# Shaping a minibinder for a DUF4406 domain-containing protein

The target, a DUF4406 domain-containing protein from Microbacterium plantarum (possibly one domain of it): MRRNLDRLEEAAWPLFEAGHIPMIGEWVALPVLASAGALGPTDPLAEKVMYPVAHRLLQRCDAVLRLPGESRGADQDVAIARERGIPVYTALRDVPGVA

The starting minibinder, 73 residues long: GIIFIFMRPLTEEEARRFAERVIEKLREAYRSGEISEEEFEEAVRELSSGDISPKERAALIAEALDLLRRARR

Predicted structure:
């Protein structure tokens, strides 16, 4: 199964309620693509925005949550997180503060 | 998919309770033979330290989670 934005967004409220700020790459990348005049997420420009957004977020985030689903981009992001020594959680309940 | 998290500061009590939950997962891995006694005891010693900064604690948590991930192979 490929990346599912709706599934990611379902986790946003529990993370916010725990006092954290969740960030999903599409929340930044899609408006940036629209600002650049892209016609949608399949526009060739999408790749030039999506990967840098993820990488710039990784430089500043405190942790990541990897949810199920095939995604080469997500796998690369997790590898970077591990190399940088920031926690990678694989279940929402494992994130500190989440009930 | 992946969610990037910007964490709120945890209180000392919250951080301690979270470390205890990670230790519980490490204990389960040890009891099932997925990690060695040496790996378990070292991780618990590090996570139970009372004099670590939040940054040091995050790094130790990351190491423990990585150990658990590798153990599932």
């Amino acid at each position: 199964m490929r990346r599912n934005l709706d599934r990611l967004e379902e986790a946003a409220w529990p993370l916010f309620e725990a006092g954290h700020i969740p960030m999903i790459g599409e929340w930044v990348a899609l408006p940036v693509l629209a600002s650049a005049g892209a016609l949608g997420p399949t526009d060739p420009l999408a790749e030039k925005v999506m990967y840098p957004v993820a990488h710039r977020l990784l430089q500043r985030c405190d942790a990541v949550l990897r949810l199920p689903g095939e995604s080469r981009g997500a796998d690369q992001d997790v590898a970077i997180a591990r190399e940088r020594g920031i926690p990678v959680y694989t279940a929402l309940r494992d994130v500190p503060g989440v009930a | 998919g992946i969610i990037f998290i910007f964490m709120r500061p945890l209180t000392e009590e919250e951080a301690r309770r979270f470390a205890e939950r990670v230790i519980e997962k490490l204990r389960e891995a040890y009891r099932s033979g997925e990690i060695s006694e040496e790996e378990f005891e070292e991780a618990v010693r590090e996570l139970s330290s009372g004099d670590i900064s939040p940054k040091e604690r995050a790094a130790l948590i990351a190491e423990a989670l990585d150990l658990l991930r590798r153990a599932r192979r």

The binder's opening strand forms backbone hydrogen bonds with two stretches of the target, Ile21 to Met23 and Asp62 to Leu67, placing its side chains among largely hydrophobic neighbors. The following loop passes target His20, and the binder's third helix lies near target Pro87.

All structures and outcomes here come from computed predictions of the interface, not from measurements. Each design is made from, and compared with, the best so far, called the template. Mutations always refer to the binder.

## The strand tip and the loop

G1Y replaces a glycine whose backbone hydrogen-bonds to target Arg66 and Leu67. Predicted binding is diminished, and the template stays. The tyrosine keeps those bonds, adds one to target Asn4 and touches Leu8 and Gly69, but binder Lys25 loses its salt bridge to target Asp94. A ring at the tip may be accommodated only at a cost elsewhere.

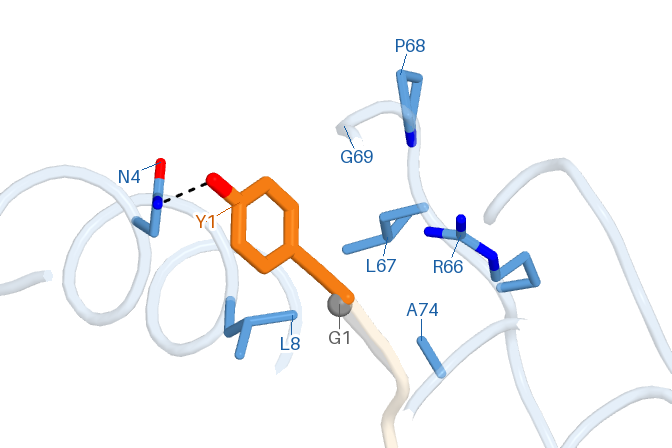
G1Y, with the old side chain in gray, the new in orange, and target residues including Asn4, Leu8, Arg66 and Leu67 in blue. Each close-up shows one of several predicted models, with close polar atoms joined by dashes; only those that persist from model to model count as bonds in the text.

T11S trims a loop threonine that has no stable contact with the target. The variant is predicted to be affinity-enhancing and becomes the template. Serine makes no lasting contact either, so the interface does not explain the gain.

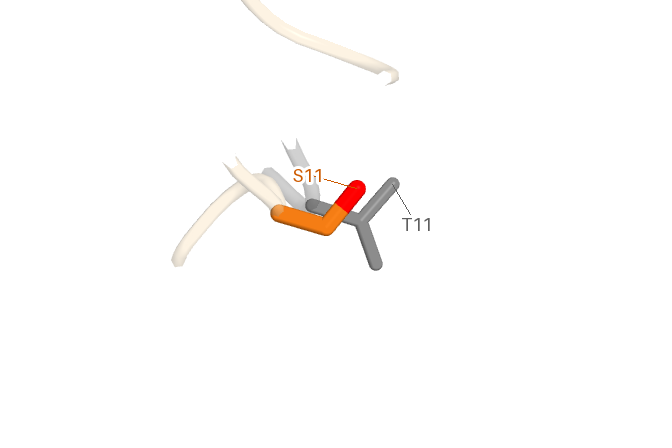
T11S, with no target residue near enough to draw.

R8K, F18R and L65A come together. Binder Arg8 engages target Ala18, Gly19 and His20, while binder Phe18 and Leu65 share a patch formed by target Pro87, Tyr89 and Pro96. With these mutations, binding would probably be severely compromised. Lysine lacks the hydrogen bond to target Ala18, the new arginine touches only Pro96, and the alanine meets Asp94 instead. Lost bonding and thinner packing may both contribute.

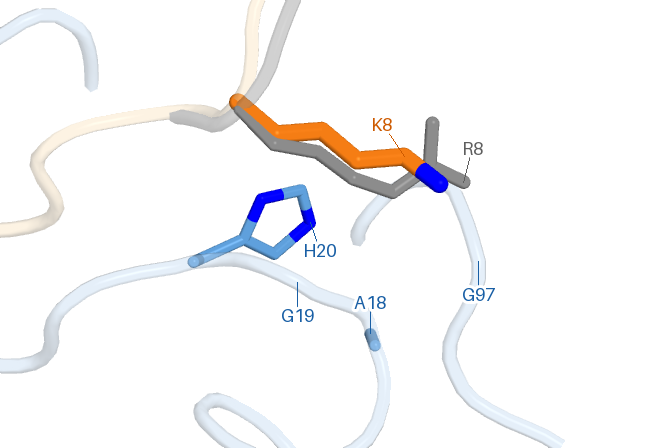
R8K beside target Ala18, Gly19 and His20.

The next design pairs M7T with F18E. The methionine rests against target His20, Asp62 and Pro96, and the phenylalanine against Tyr89 and Pro96. Modelled binding is enhanced, so both mutations enter the template. Threonine hydrogen-bonds to target His20, the glutamate has no settled partner, and binder Ala59 and Ala62 gain contacts with target Pro87 and Tyr89. The new bond or the helix's seating could be responsible; neither mutation is tested alone.

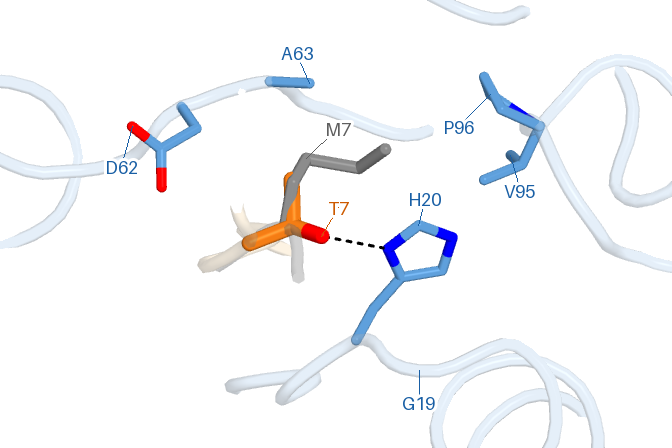
M7T among target His20, Asp62 and Pro96.

## The strand and the third helix

F4S, A62N and L65I change both regions. Binder Phe4 nestles among target Met23, Ala54, Leu57, Leu58 and Cys61, while binder Ala62 and Leu65 now touch target Tyr89 and Asp94, respectively. The design is computed to be strongly affinity-lowering. Serine keeps the backbone pairing but packs only against target Cys61, and the two helix positions largely disengage. Emptying the hydrophobic pocket is a plausible cause, though the helix changes may share the blame.

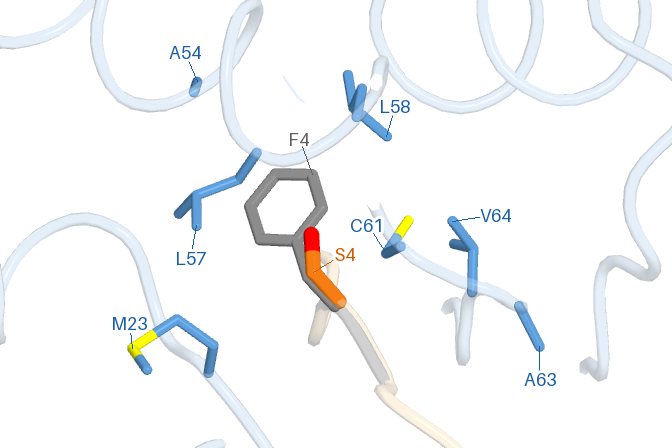
F4S with target Met23, Ala54, Leu57, Leu58 and Cys61.

G1Q alters the glycine bonded to target Arg66 and Leu67, while A19F and E41L alter helix residues outside the interface. If these were made, binding would be expected to suffer badly. Glutamine reaches target Asn4 but gives up the Arg66 bond, and binder Ala59 and Ala62 lose their packing. The tip may again be poorly suited to a side chain, or the other mutations may disturb the binder's fold.

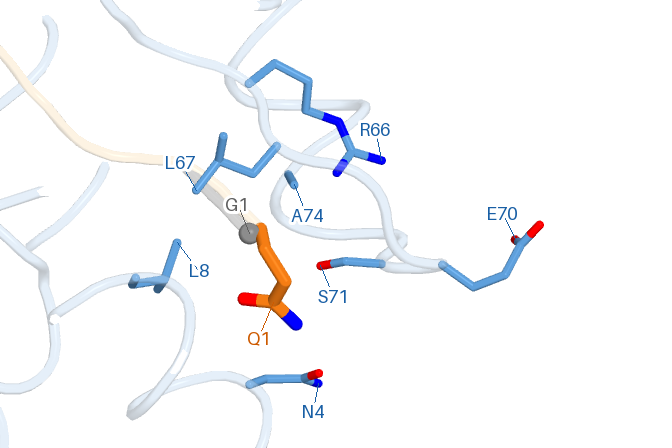
G1Q near target Asn4, Arg66 and Leu67.

Here A59L is examined alone, enlarging an alanine that sits against target Pro87. Predicted binding is sharply diminished. Leucine meets target Gly85 instead, and binder Asp66 loses its hydrogen bond and packing with target Thr90. A methyl group probably lets the helix lie close, whereas a bulky branch disturbs contacts two turns away.

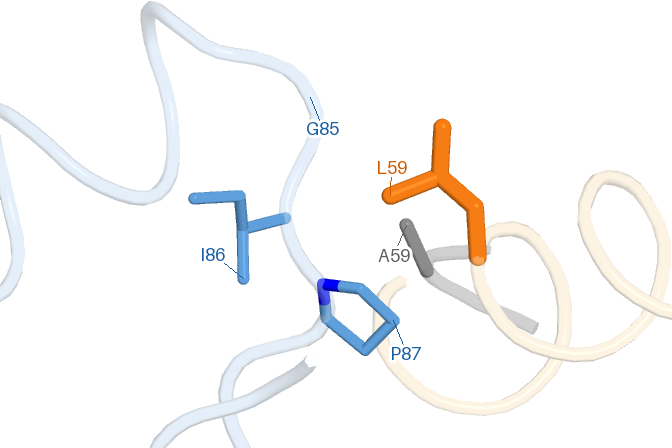
A59L beside target Gly85, Ile86 and Pro87.

F6W, A19V and D66R follow. Binder Phe6 lies against target Met23, Leu57, Arg60 and Cys61, binder Ala19 has no regular partner, and binder Asp66 bonds to target Thr90. The variant is predicted to lower affinity and is set aside. Tryptophan adds a hydrogen bond to the backbone of target Arg60, valine stays out of contact, and arginine trades target Thr90 for Arg84. That trade, or the loss of binder Thr7's bond to target His20, may outweigh the additions.

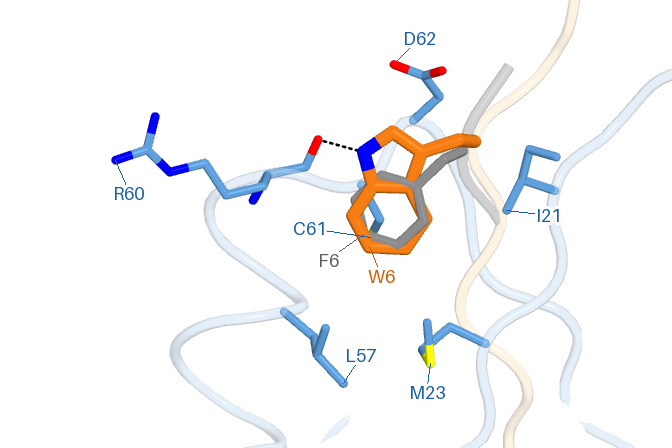
F6W with target Met23, Leu57, Arg60 and Cys61.

I5Y replaces a strand isoleucine touching target His20, Ala63 and Val95. With this mutation, binding would probably be compromised. Tyrosine retains those neighbors and the backbone pairing, and also reaches target Leu15 and Tyr89. The contacts do not explain the decline, a reminder that touching more residues need not mean fitting better.

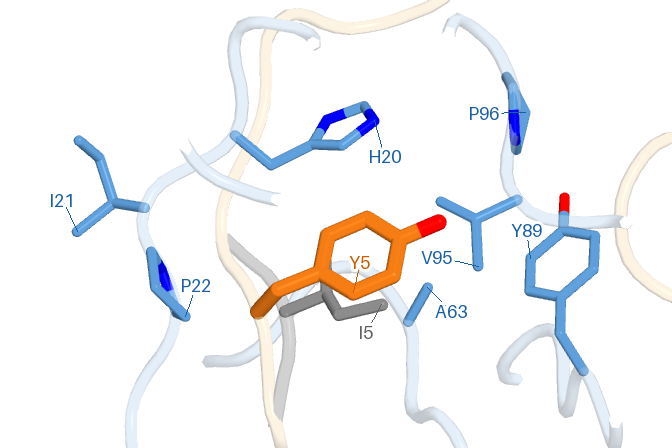
I5Y among target His20, Ala63, Tyr89 and Val95.

## Around the target's Ile86 to Asp94 stretch

K55W, A58V and A59N enlarge three neighbors on the third helix. Binder Lys55 contacts target Ile86, binder Ala58 grazes target Pro87 and Tyr89, and binder Ala59 leans on that same proline. Computed binding is greatly diminished. The binder cannot be placed reliably, so there are no new contacts to interpret, although crowding of this helix face is a reasonable guess.

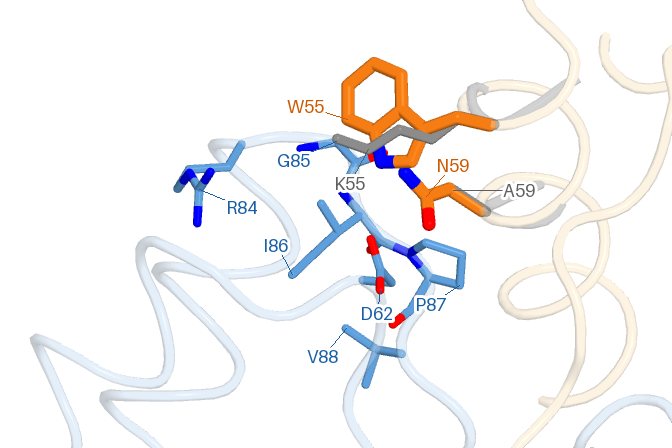
K55W and A59N, overlaid on the template's pose, near target Gly85, Ile86 and Pro87.

In L10M, A59D and R69Y, the old leucine has no consistent contact, the alanine touches target Pro87, and the arginine forms a salt bridge with target Asp94 near Ala91 and Arg93. The combination is modelled as strongly affinity-lowering. Neither methionine nor aspartate holds on to the target, and tyrosine lies against target Val78 and Thr90. A carboxylate is a poor partner for a proline ring, and removing the arginine's salt bridge may add to the cost.

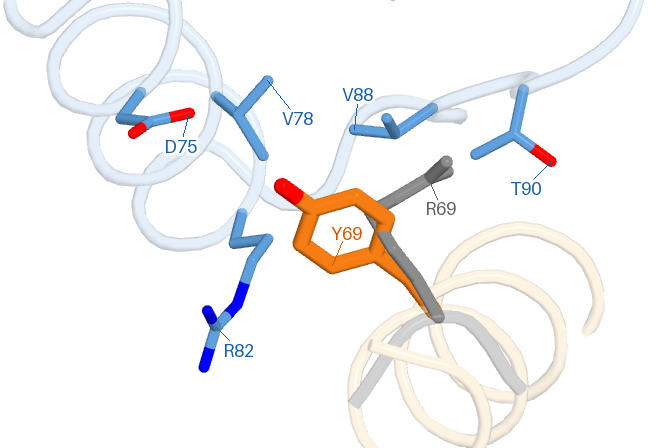
R69Y near target Val78, Arg82 and Thr90, with the old binder overlaid on the new pose.

I3W and R69I replace that same arginine and a strand isoleucine surrounded by target Leu8, Leu15, Pro22, Ile24 and Leu65. If both were made, binding would probably be badly weakened. No trustworthy bound arrangement emerges. Tryptophan may be too large for the isoleucine's pocket, and position 69 loses its charge, but the effects cannot be separated.

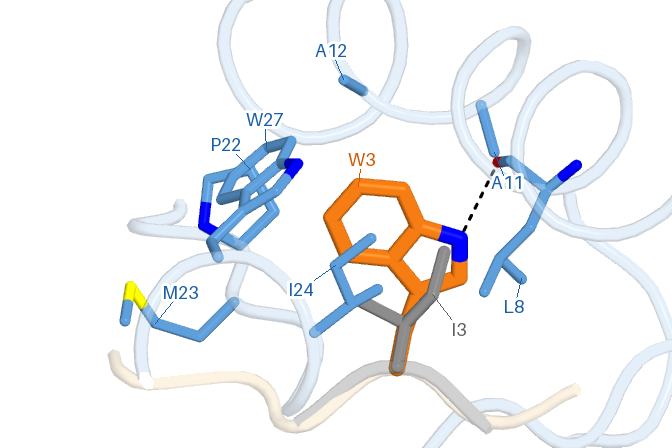
I3W with target Leu8, Pro22, Ile24 and Trp27.

## The strand-to-loop junction and its neighbors

F6W, T7M and L10I are examined together. The phenylalanine occupies the patch around target Leu57 and Arg60, the threonine bonds to target His20, and the leucine lacks a steady partner. Predicted binding is enhanced, and all three join the template. Tryptophan hydrogen-bonds to the backbone of target Arg60, methionine spreads across His20, Asp62, Ala63, Val95 and Pro96, and isoleucine brushes Pro96. Binder Arg8 also regains its bond to target Ala18. The indole's donor group and broader loop packing may work together, though F6W's earlier appearance in a losing design cautions against crediting it alone.

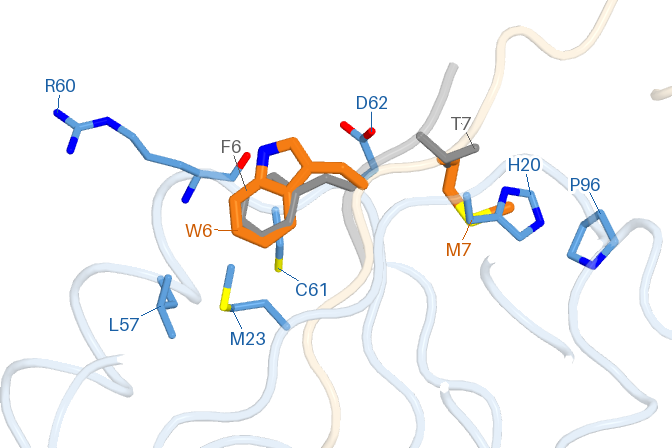
F6W and T7M among target His20, Leu57, Arg60, Asp62 and Pro96.

I10L, A59G and D66R alter a light contact with target Pro96, the methyl against Pro87 and the hydrogen bond to Thr90, respectively. This variant is predicted to lower affinity steeply. Leucine settles on target Pro96, but glycine makes no lasting contact, and arginine turns toward target Arg84 and Gly85. Glycine's flexibility and the departure from Thr90 could both loosen the helix.

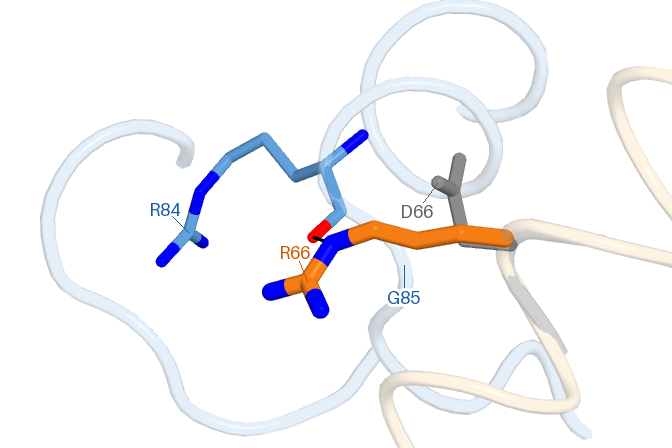
D66R beside target Arg84 and Gly85, with the old binder overlaid on the new pose.

F4Y, R8G and A58L change the phenylalanine in the pocket by target Met23, the arginine bonded to target Ala18, and an alanine on target Pro87. Binding would be expected to fall a long way. Tyrosine stays in the pocket and bonds to target Asp77, glycine keeps only backbone bonds to target Gly19 and His20, and leucine merely skims the surface. Burying a hydroxyl and weakening the loop and helix packing may cost more than the new bonds return.

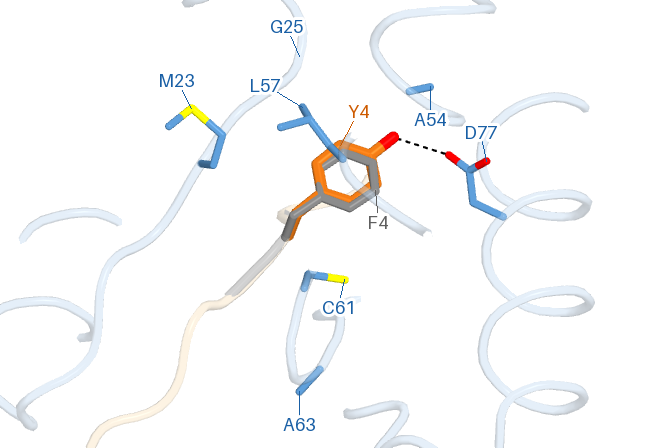
F4Y with target Met23, Ala54, Leu57, Cys61 and Asp77.

## The helix surfaces and the central strand

Y30L, E56R and R72S all affect helix residues without stable target contacts. Computed binding is enhanced, and the three are carried forward. None of the replacements engages the target either. An effect on the binder's own fold or charge is possible, but the contacts offer no explanation.

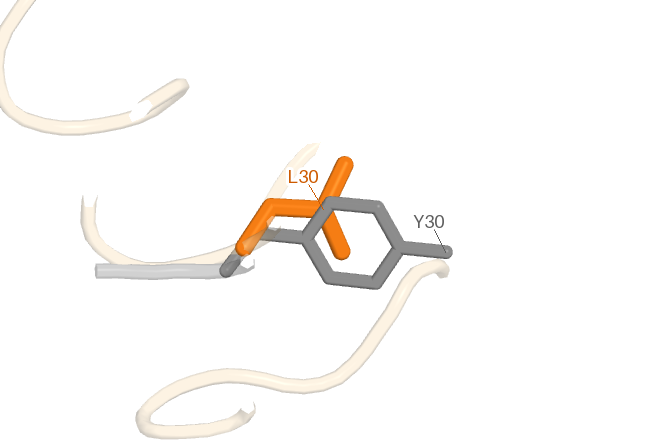
Y30L, with no target residue close enough to show.

K55I replaces a lysine that now hydrogen-bonds to the backbone of target Arg84 and lies along Gly85 and Ile86. It is predicted to be roughly affinity-preserving, and the template keeps lysine. Isoleucine only brushes that loop, while binder Gly1 loses its bond to target Arg66 and binder Ala59 its contact with target Pro87. These interactions therefore seem dispensable here, suggesting that A59L suffers from more than a lost proline contact.

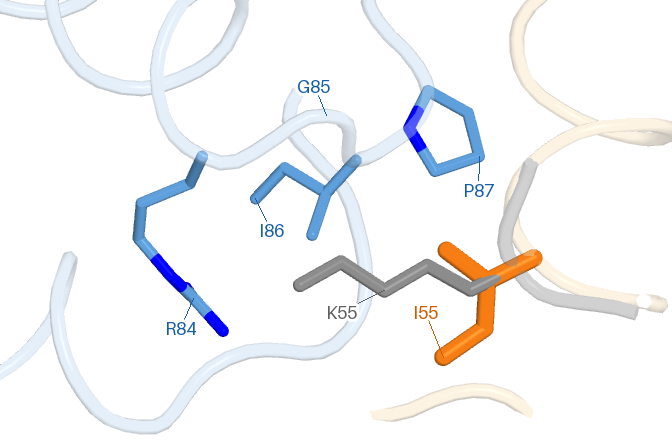
K55I beside target Arg84, Gly85, Ile86 and Pro87.

W6F, E18F and L30Y restore three starting residues. Of those replaced, only the tryptophan holds the target, through contacts that include its Arg60 hydrogen bond. With these reversions, binding would probably be compromised. Binder Phe6 keeps the packing but cannot donate that bond, Phe18 returns to target Pro96, and binder Tyr30 stays clear. The result fits a useful role for the indole without isolating it.

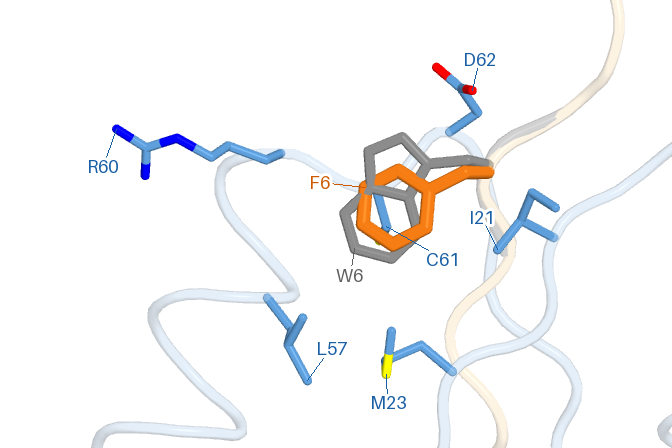
W6F with target Met23, Leu57, Arg60 and Cys61.

F4I, I5W and D66E change the phenylalanine by target Met23, the isoleucine by target His20 and Val95, and the aspartate on target Thr90. Predicted binding is greatly diminished. The binder shifts: its Ile4 takes over the site of position 5, and its Trp5 moves to that of position 6. Binder Gly1 loses its backbone bonds, and Glu66 forms a salt bridge with target Arg82. The strand appears to slip by one residue, perhaps to match its branched and aromatic side chains to suitable sites.

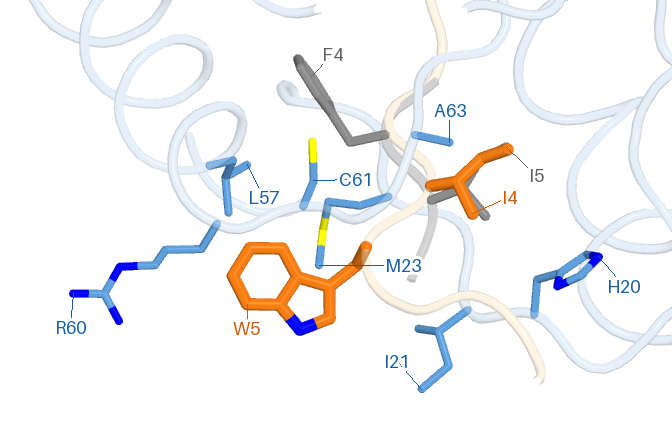
F4I and I5W among target His20, Met23, Leu57, Arg60 and Ala63.

## The whole interface

The best design overall is the template that gains Y30L, E56R and R72S on top of F6W, L10I, T11S and F18E, with position 7 back at methionine. It is predicted to bind far better than the start, and its interface is modelled with confidence.

Its sequence: GIIFIWMRPISEEEARREAERVIEKLREALRSGEISEEEFEEAVRELSSGDISPKRRAALIAEALDLLRRASR

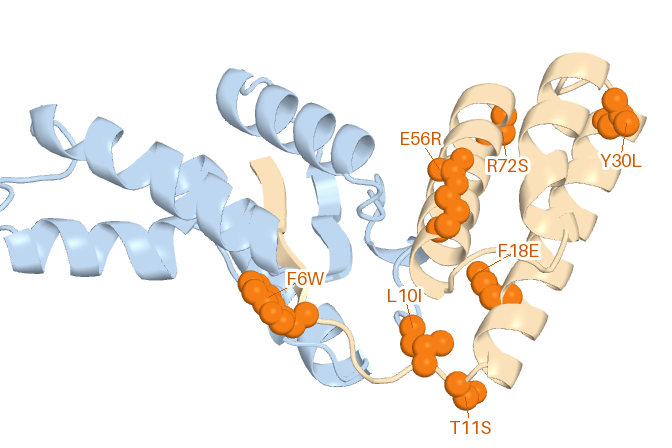
The final complex, with the target in pale blue, the binder in pale orange, and side chains that differ from the start as orange spheres.

The predictions favor a binder strand that pairs with the target's backbone and carries well-sized hydrophobic side chains: isoleucines at 2, 3 and 5, phenylalanine at 4, and an aromatic at 6, preferably tryptophan with its bond to target Arg60. Glycine is preferred at the tip. In the binder's loop, flexible Met7 covers the surface from target His20 to Pro96, and the long binder Arg8 reaches the backbone of target Ala18.

On the third helix, they favor small residues at 58, 59 and 62 against target Pro87 and Tyr89, aspartate at 66 for target Thr90, and arginine at 69 for target Asp94. Position 55 tolerates isoleucine as well as lysine.

The clearest things to avoid are tyrosine at 1 or 5 and leucine at 59, each of which lowers predicted binding on its own. Combined mutations argue more tentatively against emptying the pocket at 4, overfilling the one at 3, or reordering the strand's branched and aromatic side chains.